Researcher: A phenylalanine on one helix of this target has several binder side chains gathered around it. The target is shikimate kinase from Alphaproteobacteria, and the binder is a 64-residue minibinder.

Target sequence: MMGILKSMQKIHIPKPIVLVGMMGAGKSSLGSRLADRLGLDFVDADTEIEAAAGMSIAEIFETHGEAAFRDGERRVIARLLNAEPRVLALGGGAFGDASTRADVLNRAISIWLDVPIDELVERVKRKPGKRPLLANTNVHEKITSLMHARAPHYGEADIRADISHKSHDGAINRLVELLHAHLHQNPSTA

Starting binder sequence: MSSFRKFLEDMEGYMDGDEMDDFVRFLKSKGHEDYVKLSYEQLEKLYKEFLKEQASSSSSSSSQ

Backbone model:
């Protein structure tokens, strides 16, 4: 009986799935693969912010300043949360904004992609060509301090996904497993 | 394009938008309201100071 209901593993996703986590955690790469597995669209919030502004985030800071970036980020994320369910990757610090965090916690299933600091450092260092300043900074110290500042908010996410040392397929299988467990233990929430 | 924009572009993938926000607020706190006019070398130096202050992780801005 249960074997023929393997389609019970086809998860109905009633609200957006939001991925939070540090840079290098795989929010975009794993997010797009997770969306494919669930039959949902994938959206990267930073990409949407740039599309709405018609310019890069660096250009927003240069031309309009930090307040315009923050306001744009809040508006874009709120709009995406009101749309049909999809997988949404947030920029690494967006979940630190109290307004955004409250919206996500109320309207989405949030998943913290929890990757050990040593793995994050290794992933960041693997692509040094775009970041010549990394040769002159202690990447490990930077990522450690950012994690300490952000982990209390990441810890508020609905699901903490330990995806250390996993292949992409292994990480996706784990994420689907955690989502399935979450939805079955909380089939309706206020 | 300003040295500030080029600095942020060089940091793509290493510094997210929230860290850019924090860095700009740090620059203003050090008297650099017109941070777009800072040189690349000045930005590198100030970014290292910013990282040291961020590593302190205290609500007080105590310097060492």

How do they meet?

Modeller: Every structure and binding effect here is predicted by computer, not measured in a laboratory. That phenylalanine is the target's F61, surrounded by binder F4, L8, M20, D21 and V24. Salt bridges join binder R5 to target E59 and E62, and binder K28 to target E66. An acidic stretch of the binder pairs with positive target residues: D16 with R150, D18 and D21 with R70, and E19 with K142.

Researcher: The first step makes two mutations in the binder, G17->S and E44->Q. What happens?

Modeller: Predicted affinity is higher, and both are carried forward. In helix 2, G17 only grazes target F61 and F69, whereas serine hydrogen-bonds to target D46 and rests against I57 and F69. In helix 3, Q44 sits more loosely against target L133 than the glutamate does. The serine's new contacts are a plausible cause, but neither mutation is tested alone.

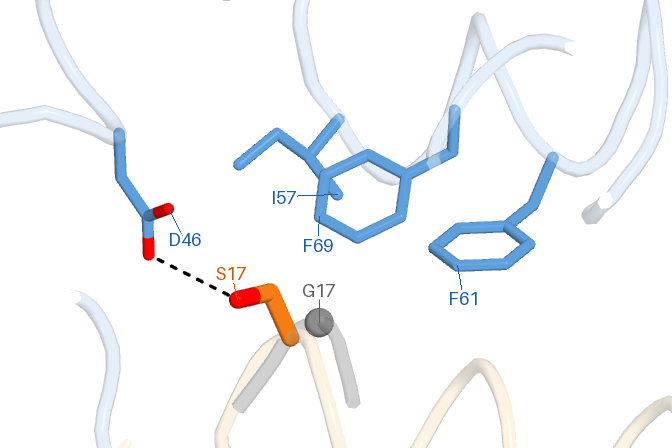
G17->S, with the old side chain in gray, the new one in orange, and target D46, I57, F61 and F69 in blue. Each close-up shows one of several predicted models, with close polar atoms joined by dashes; the discussion ignores those that don't recur across predictions.

Researcher: What about Y14->D, in the loop before helix 2?

Modeller: That lowers predicted affinity, so tyrosine stays. Y14 lies against target V124 and V139, while aspartate touches L134 instead. Both make a backbone hydrogen bond to target K142. The cost may come from placing a charge among nonpolar side chains, which cannot replace the water it gives up.

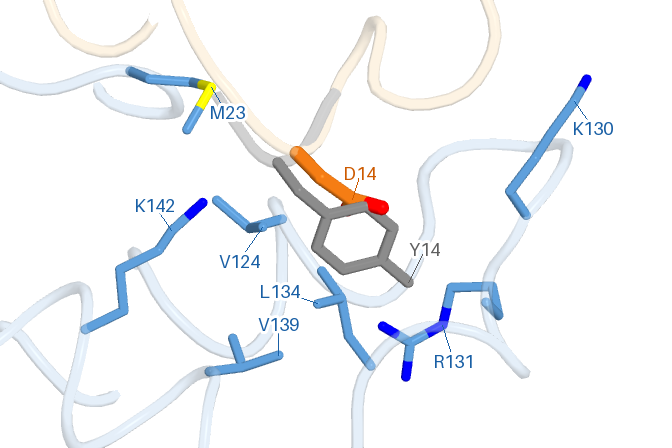
Y14->D, with target residues including V124, L134, V139 and K142.

Researcher: And E19->S, in helix 2?

Modeller: Predicted affinity is much lower than for the best design so far. E19 forms a salt bridge with target K142, and serine has neither its charge nor its reach. Losing that pairing is a reasonable explanation, although the variant cannot be placed reliably on the target.

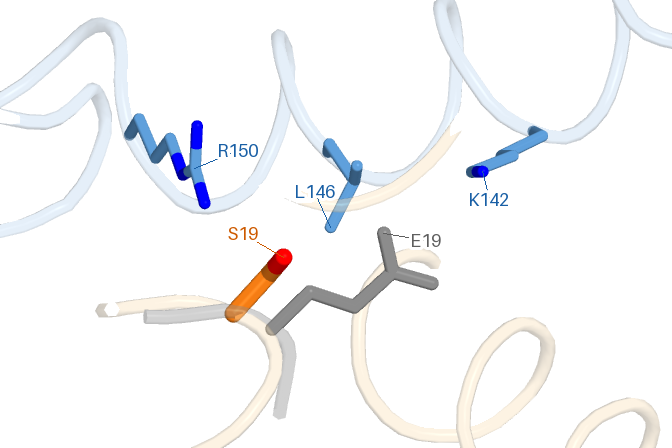
E19->S, with target K142, L146 and R150.

Researcher: How does D10->P fare in helix 1?

Modeller: It gives far lower predicted affinity and is dropped. D10 only brushes target K130, so there is little direct contact to lose, and the variant's binding position is uncertain. Proline lacks the backbone NH that a helix uses for hydrogen bonding, so it may distort the segment that presents binder F4, R5 and L8.

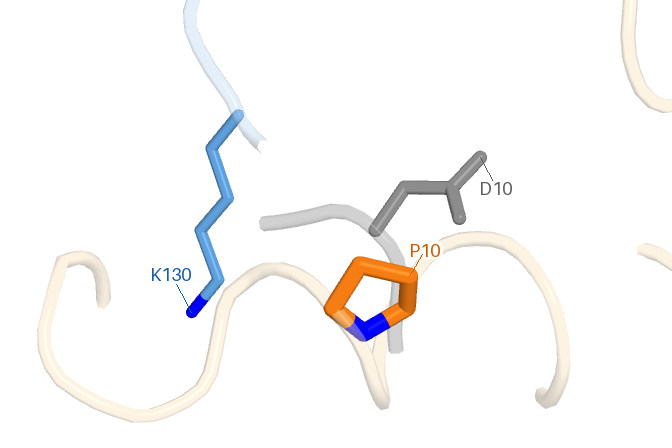
D10->P, with target K130.

Researcher: Back in the loop, what does M15->F do?

Modeller: Predicted affinity falls sharply, so methionine remains. Either side chain makes only glancing contact with target M23 and K142, and the contacts do not explain the loss.

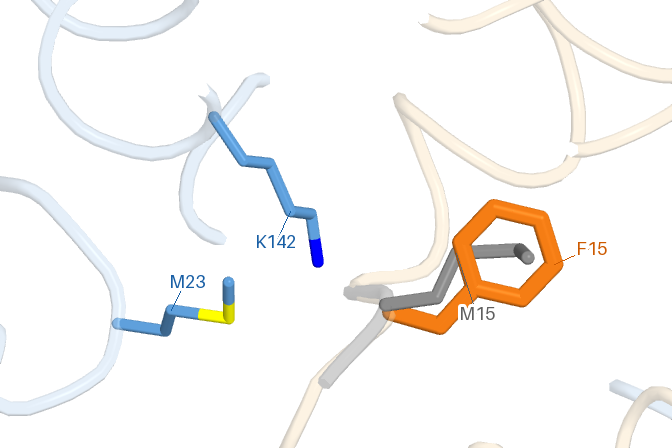
M15->F, with target M23 and K142.

Researcher: What is the result of E19->N?

Modeller: Much lower predicted affinity, and glutamate stays. No dependable binding arrangement emerges for this variant. Asparagine is polar but, like serine, short and neutral. Together they suggest that polarity alone cannot replace the salt bridge to target K142, though they do not separate charge from length.

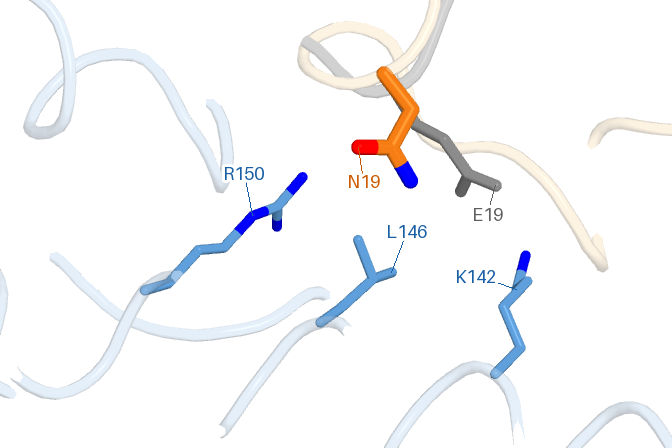
E19->N, laid onto the earlier design's pose, with target K142, L146 and R150.

Researcher: What about E12->I, in the loop after helix 1?

Modeller: Predicted affinity is higher, so I12 joins S17 and Q44 in the best design so far. E12 just skims target K130, and isoleucine has no lasting contact with the target, so the interface offers no clear reason. A beta-branched residue might favor a useful loop shape, but that is conjecture.

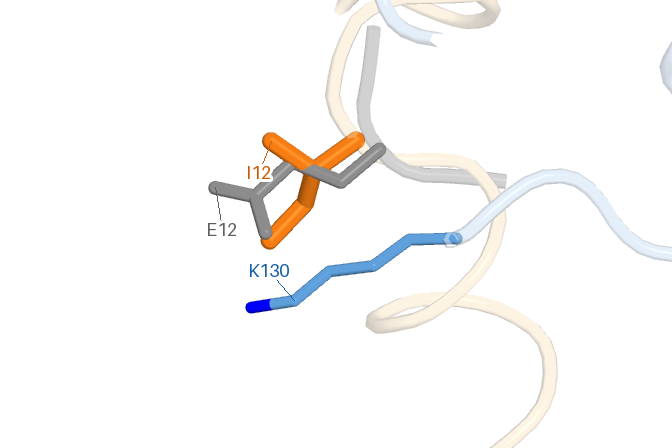
E12->I, with target K130.

Researcher: In helix 3, how does L51->V compare?

Modeller: Predicted affinity is about the same, and leucine is retained. Both residues lean on target K142. In the variant, binder E19 also presses against K142, binder Y47 hydrogen-bonds to it, and binder Y14 meets target K127, with no net benefit. Either nonpolar side chain seems adequate beside the lysine's long hydrocarbon stem.

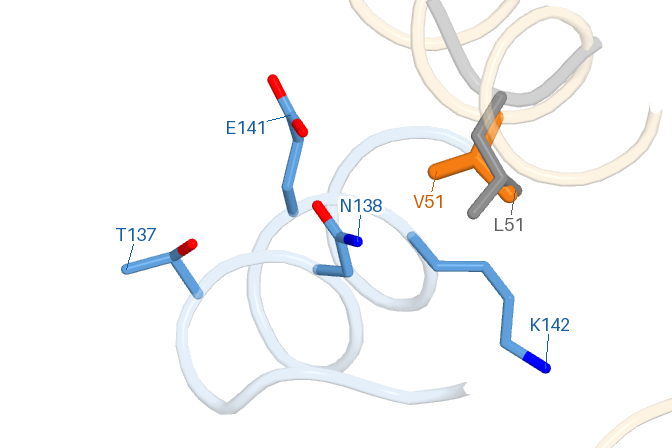
L51->V, with target T137, N138, E141 and K142.

Researcher: The next step combines R5->Q in helix 1 with D18->E in helix 2. What follows?

Modeller: The pair makes predicted affinity far lower, and neither is kept. R5 lies along target A58, E59 and E62 and forms salt bridges with the glutamates. D18, although close to the like charge of target E73, pairs with R70 and hydrogen-bonds to the backbone of G92, G93 and A94. The variant has no trustworthy placement. Glutamine removes a positive charge, and glutamate may be too long for the fit against the target's glycine loop. Either or both could be responsible.

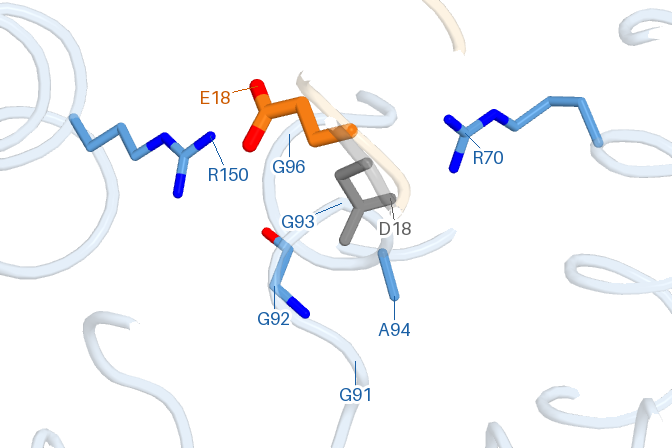
D18->E, with target residues including R70, G92, G93 and A94.

Researcher: And Q54->M, in helix 3?

Modeller: There is little change in predicted affinity, so it is not adopted. Q54 hardly reaches target S145, whereas methionine settles against S145 and L146. Binder D10 and Y40 also gain contact with target L133, and binder E19 with target K142. A design can evidently gain contacts without gaining predicted affinity.

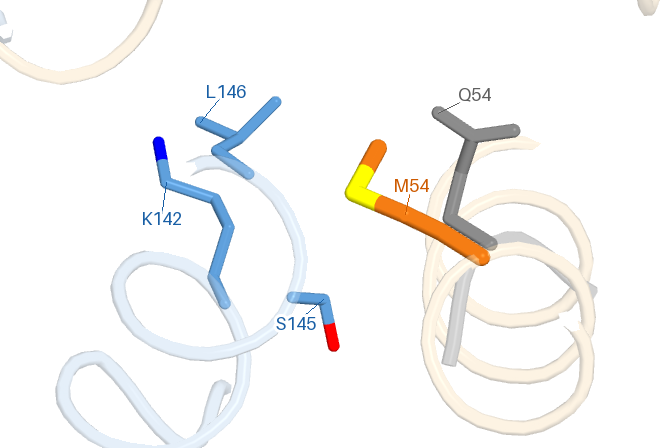
Q54->M, with target K142, S145 and L146.

Researcher: What does V24->M do in helix 2?

Modeller: It leaves predicted affinity much lower, and valine stays. V24 sits against target E66, at the edge of the cluster around target F61. The longer methionine may not fit there, but the variant's position is too uncertain to show a clash.

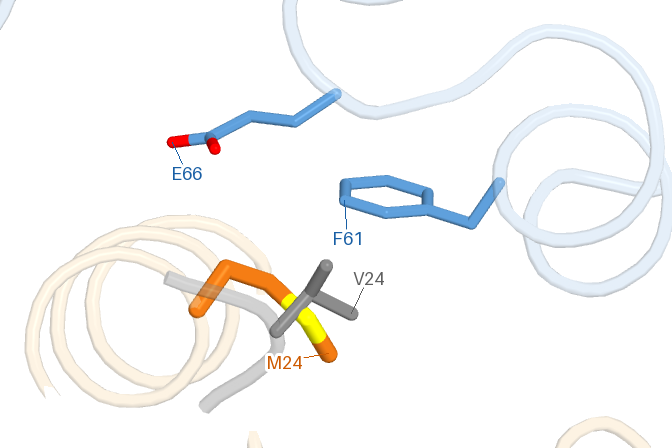
V24->M, with target F61 and E66.

Researcher: One turn back along that helix, what about D21->F?

Modeller: Predicted affinity is far lower, so the mutation is discarded. D21 touches target F61, E66, F69 and R70 and forms a salt bridge with R70. Phenylalanine keeps those neighbors but not the bridge. Binder S17 also loses its hydrogen bond to target D46 and its contact with I57, while binder D16 meets target G92 and binder D18 is no longer near target E73. These shifts suggest that the bulky ring displaces the start of helix 2.

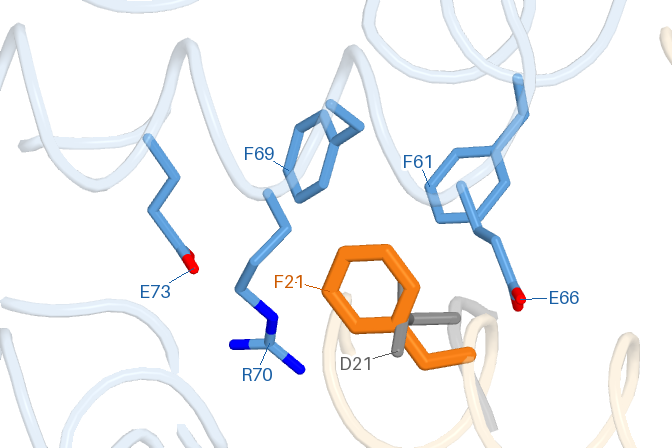
D21->F, with target F61, E66, F69, R70 and E73.

Researcher: And D21->A?

Modeller: Predicted affinity rises, making this the best design so far. Alanine also gives up the salt bridge, and it touches just target F61 and F69. Binder D22 now pairs with target R70, and binder D18 adds a backbone hydrogen bond to that arginine, although binder K28 no longer rests on target E66. Since both replacements remove the charge, size probably explains their different outcomes. A methyl group seems to suit the aromatic patch while neighboring acids satisfy R70.

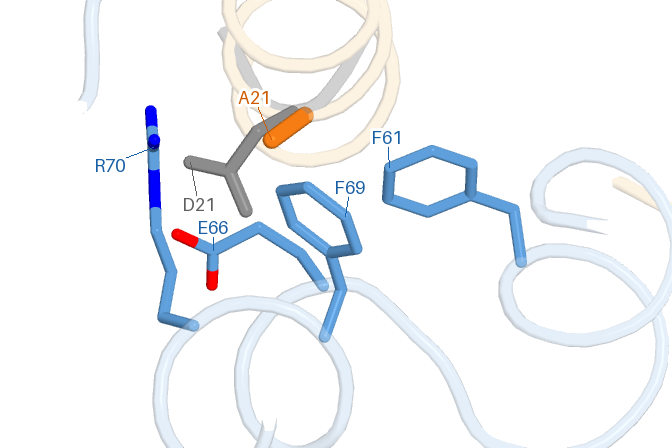
D21->A, with target F61, E66, F69 and R70.

Researcher: With A21 in place, what comes of S17->D together with Y40->W?

Modeller: A large drop in predicted affinity, so both are left behind. S17 hydrogen-bonds to target D46 beside I57 and F69, while Y40, in helix 3, has no consistent target contact. How the variant would sit is unresolved. Aspartate could repel D46, or tryptophan could be hard to accommodate, and this step cannot distinguish the two.

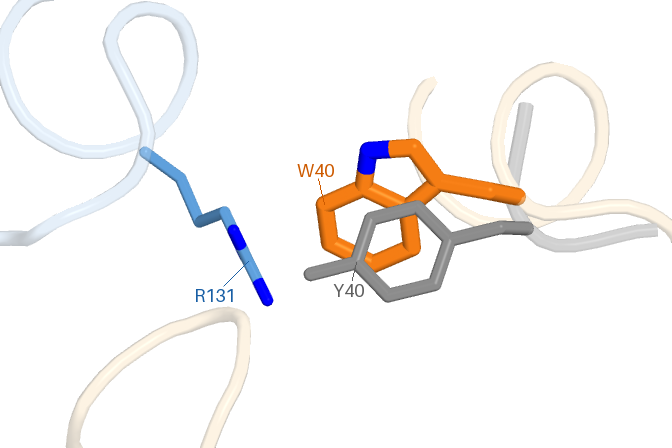
Y40->W, laid onto the earlier design's pose, with target R131.

Researcher: How does Y14->A turn out?

Modeller: Predicted affinity is essentially unchanged, and tyrosine is kept. In this design Y14 touches target V124 and L134. Alanine loses V124 but retains L134 and the backbone hydrogen bond to target K142, and binder K28 regains contact with target E66. The ring thus appears dispensable, which suggests that the loss with aspartate comes from its charge.

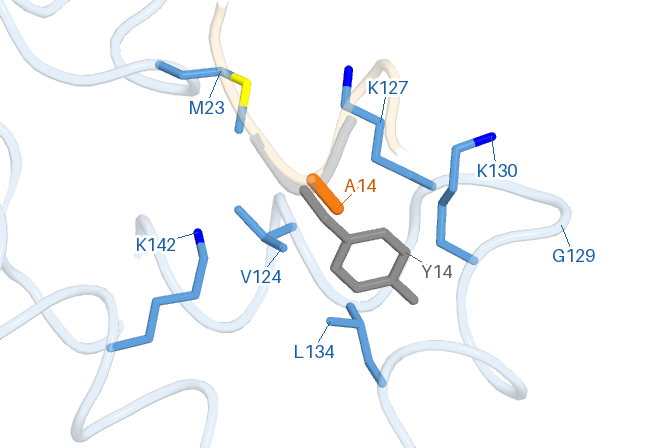
Y14->A, with target residues including V124, L134 and K142.

Researcher: What about Q44->N with A55->V, both in helix 3?

Modeller: They leave predicted affinity about level and are not carried forward. Asparagine sits more snugly against target L133 than glutamine does, and valine touches target E141 as alanine does. Binder Y14 gains contact with target R131, and binder Y47 with target L134. This helix seems tolerant of modest changes, though opposing effects could cancel.

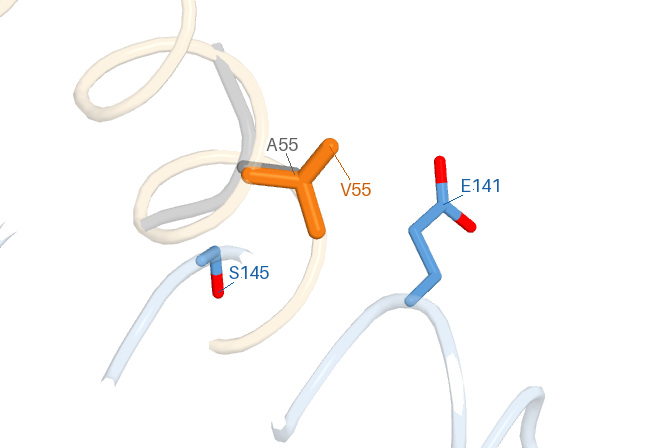
A55->V, with target E141 and S145.

Researcher: Which design is best overall?

Modeller: The one carrying E12->I, G17->S, D21->A and E44->Q. Its predicted affinity is much higher than the starting design's, and its interface is modelled with confidence.

Final binder sequence: MSSFRKFLEDMIGYMDSDEMADFVRFLKSKGHEDYVKLSYEQLQKLYKEFLKEQASSSSSSSSQ

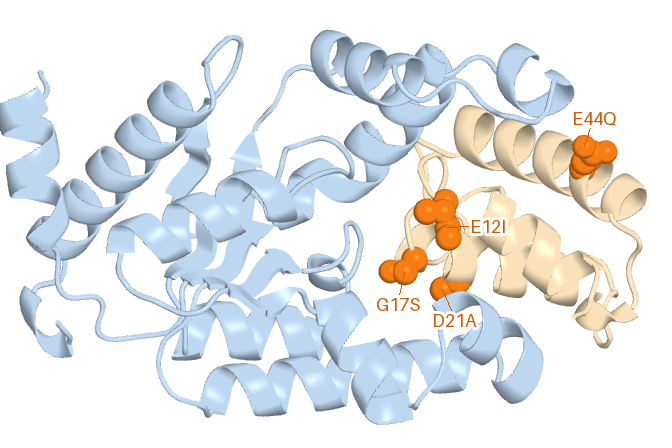
The whole final complex, with the target in pale blue, the binder in pale orange and the side chains that differ from the start as orange spheres.

Researcher: So what does this target want from a binder?

Modeller: The predictions favor a closely fitted nonpolar cluster around target F61, made from binder F4, L8, M20, A21 and V24. Size appears to matter: alanine is preferred to aspartate or phenylalanine at 21, and valine to methionine at 24. Nearby, a small neutral hydrogen-bonding residue at binder position 17 seems to suit target D46, though that evidence comes from paired mutations.

Around this cluster they favor complementary charges. The clearest case is binder E19 opposite target K142. The final model also pairs binder D18 and D22 with target R70, binder D16 with target R150, and binder R5 with target E59 and E62, while D18 holds the backbone of target G93 and A94.

In the binder's loop, isoleucine is favored over glutamate at 12, and position 14 accepts tyrosine or alanine. Extra contacts from helix 3 bring no clear gain. The predictions argue against short neutral residues at 19, added bulk at 21 or 24, aspartate at 14, phenylalanine at 15 and proline at 10, and against the combinations R5->Q with D18->E and S17->D with Y40->W.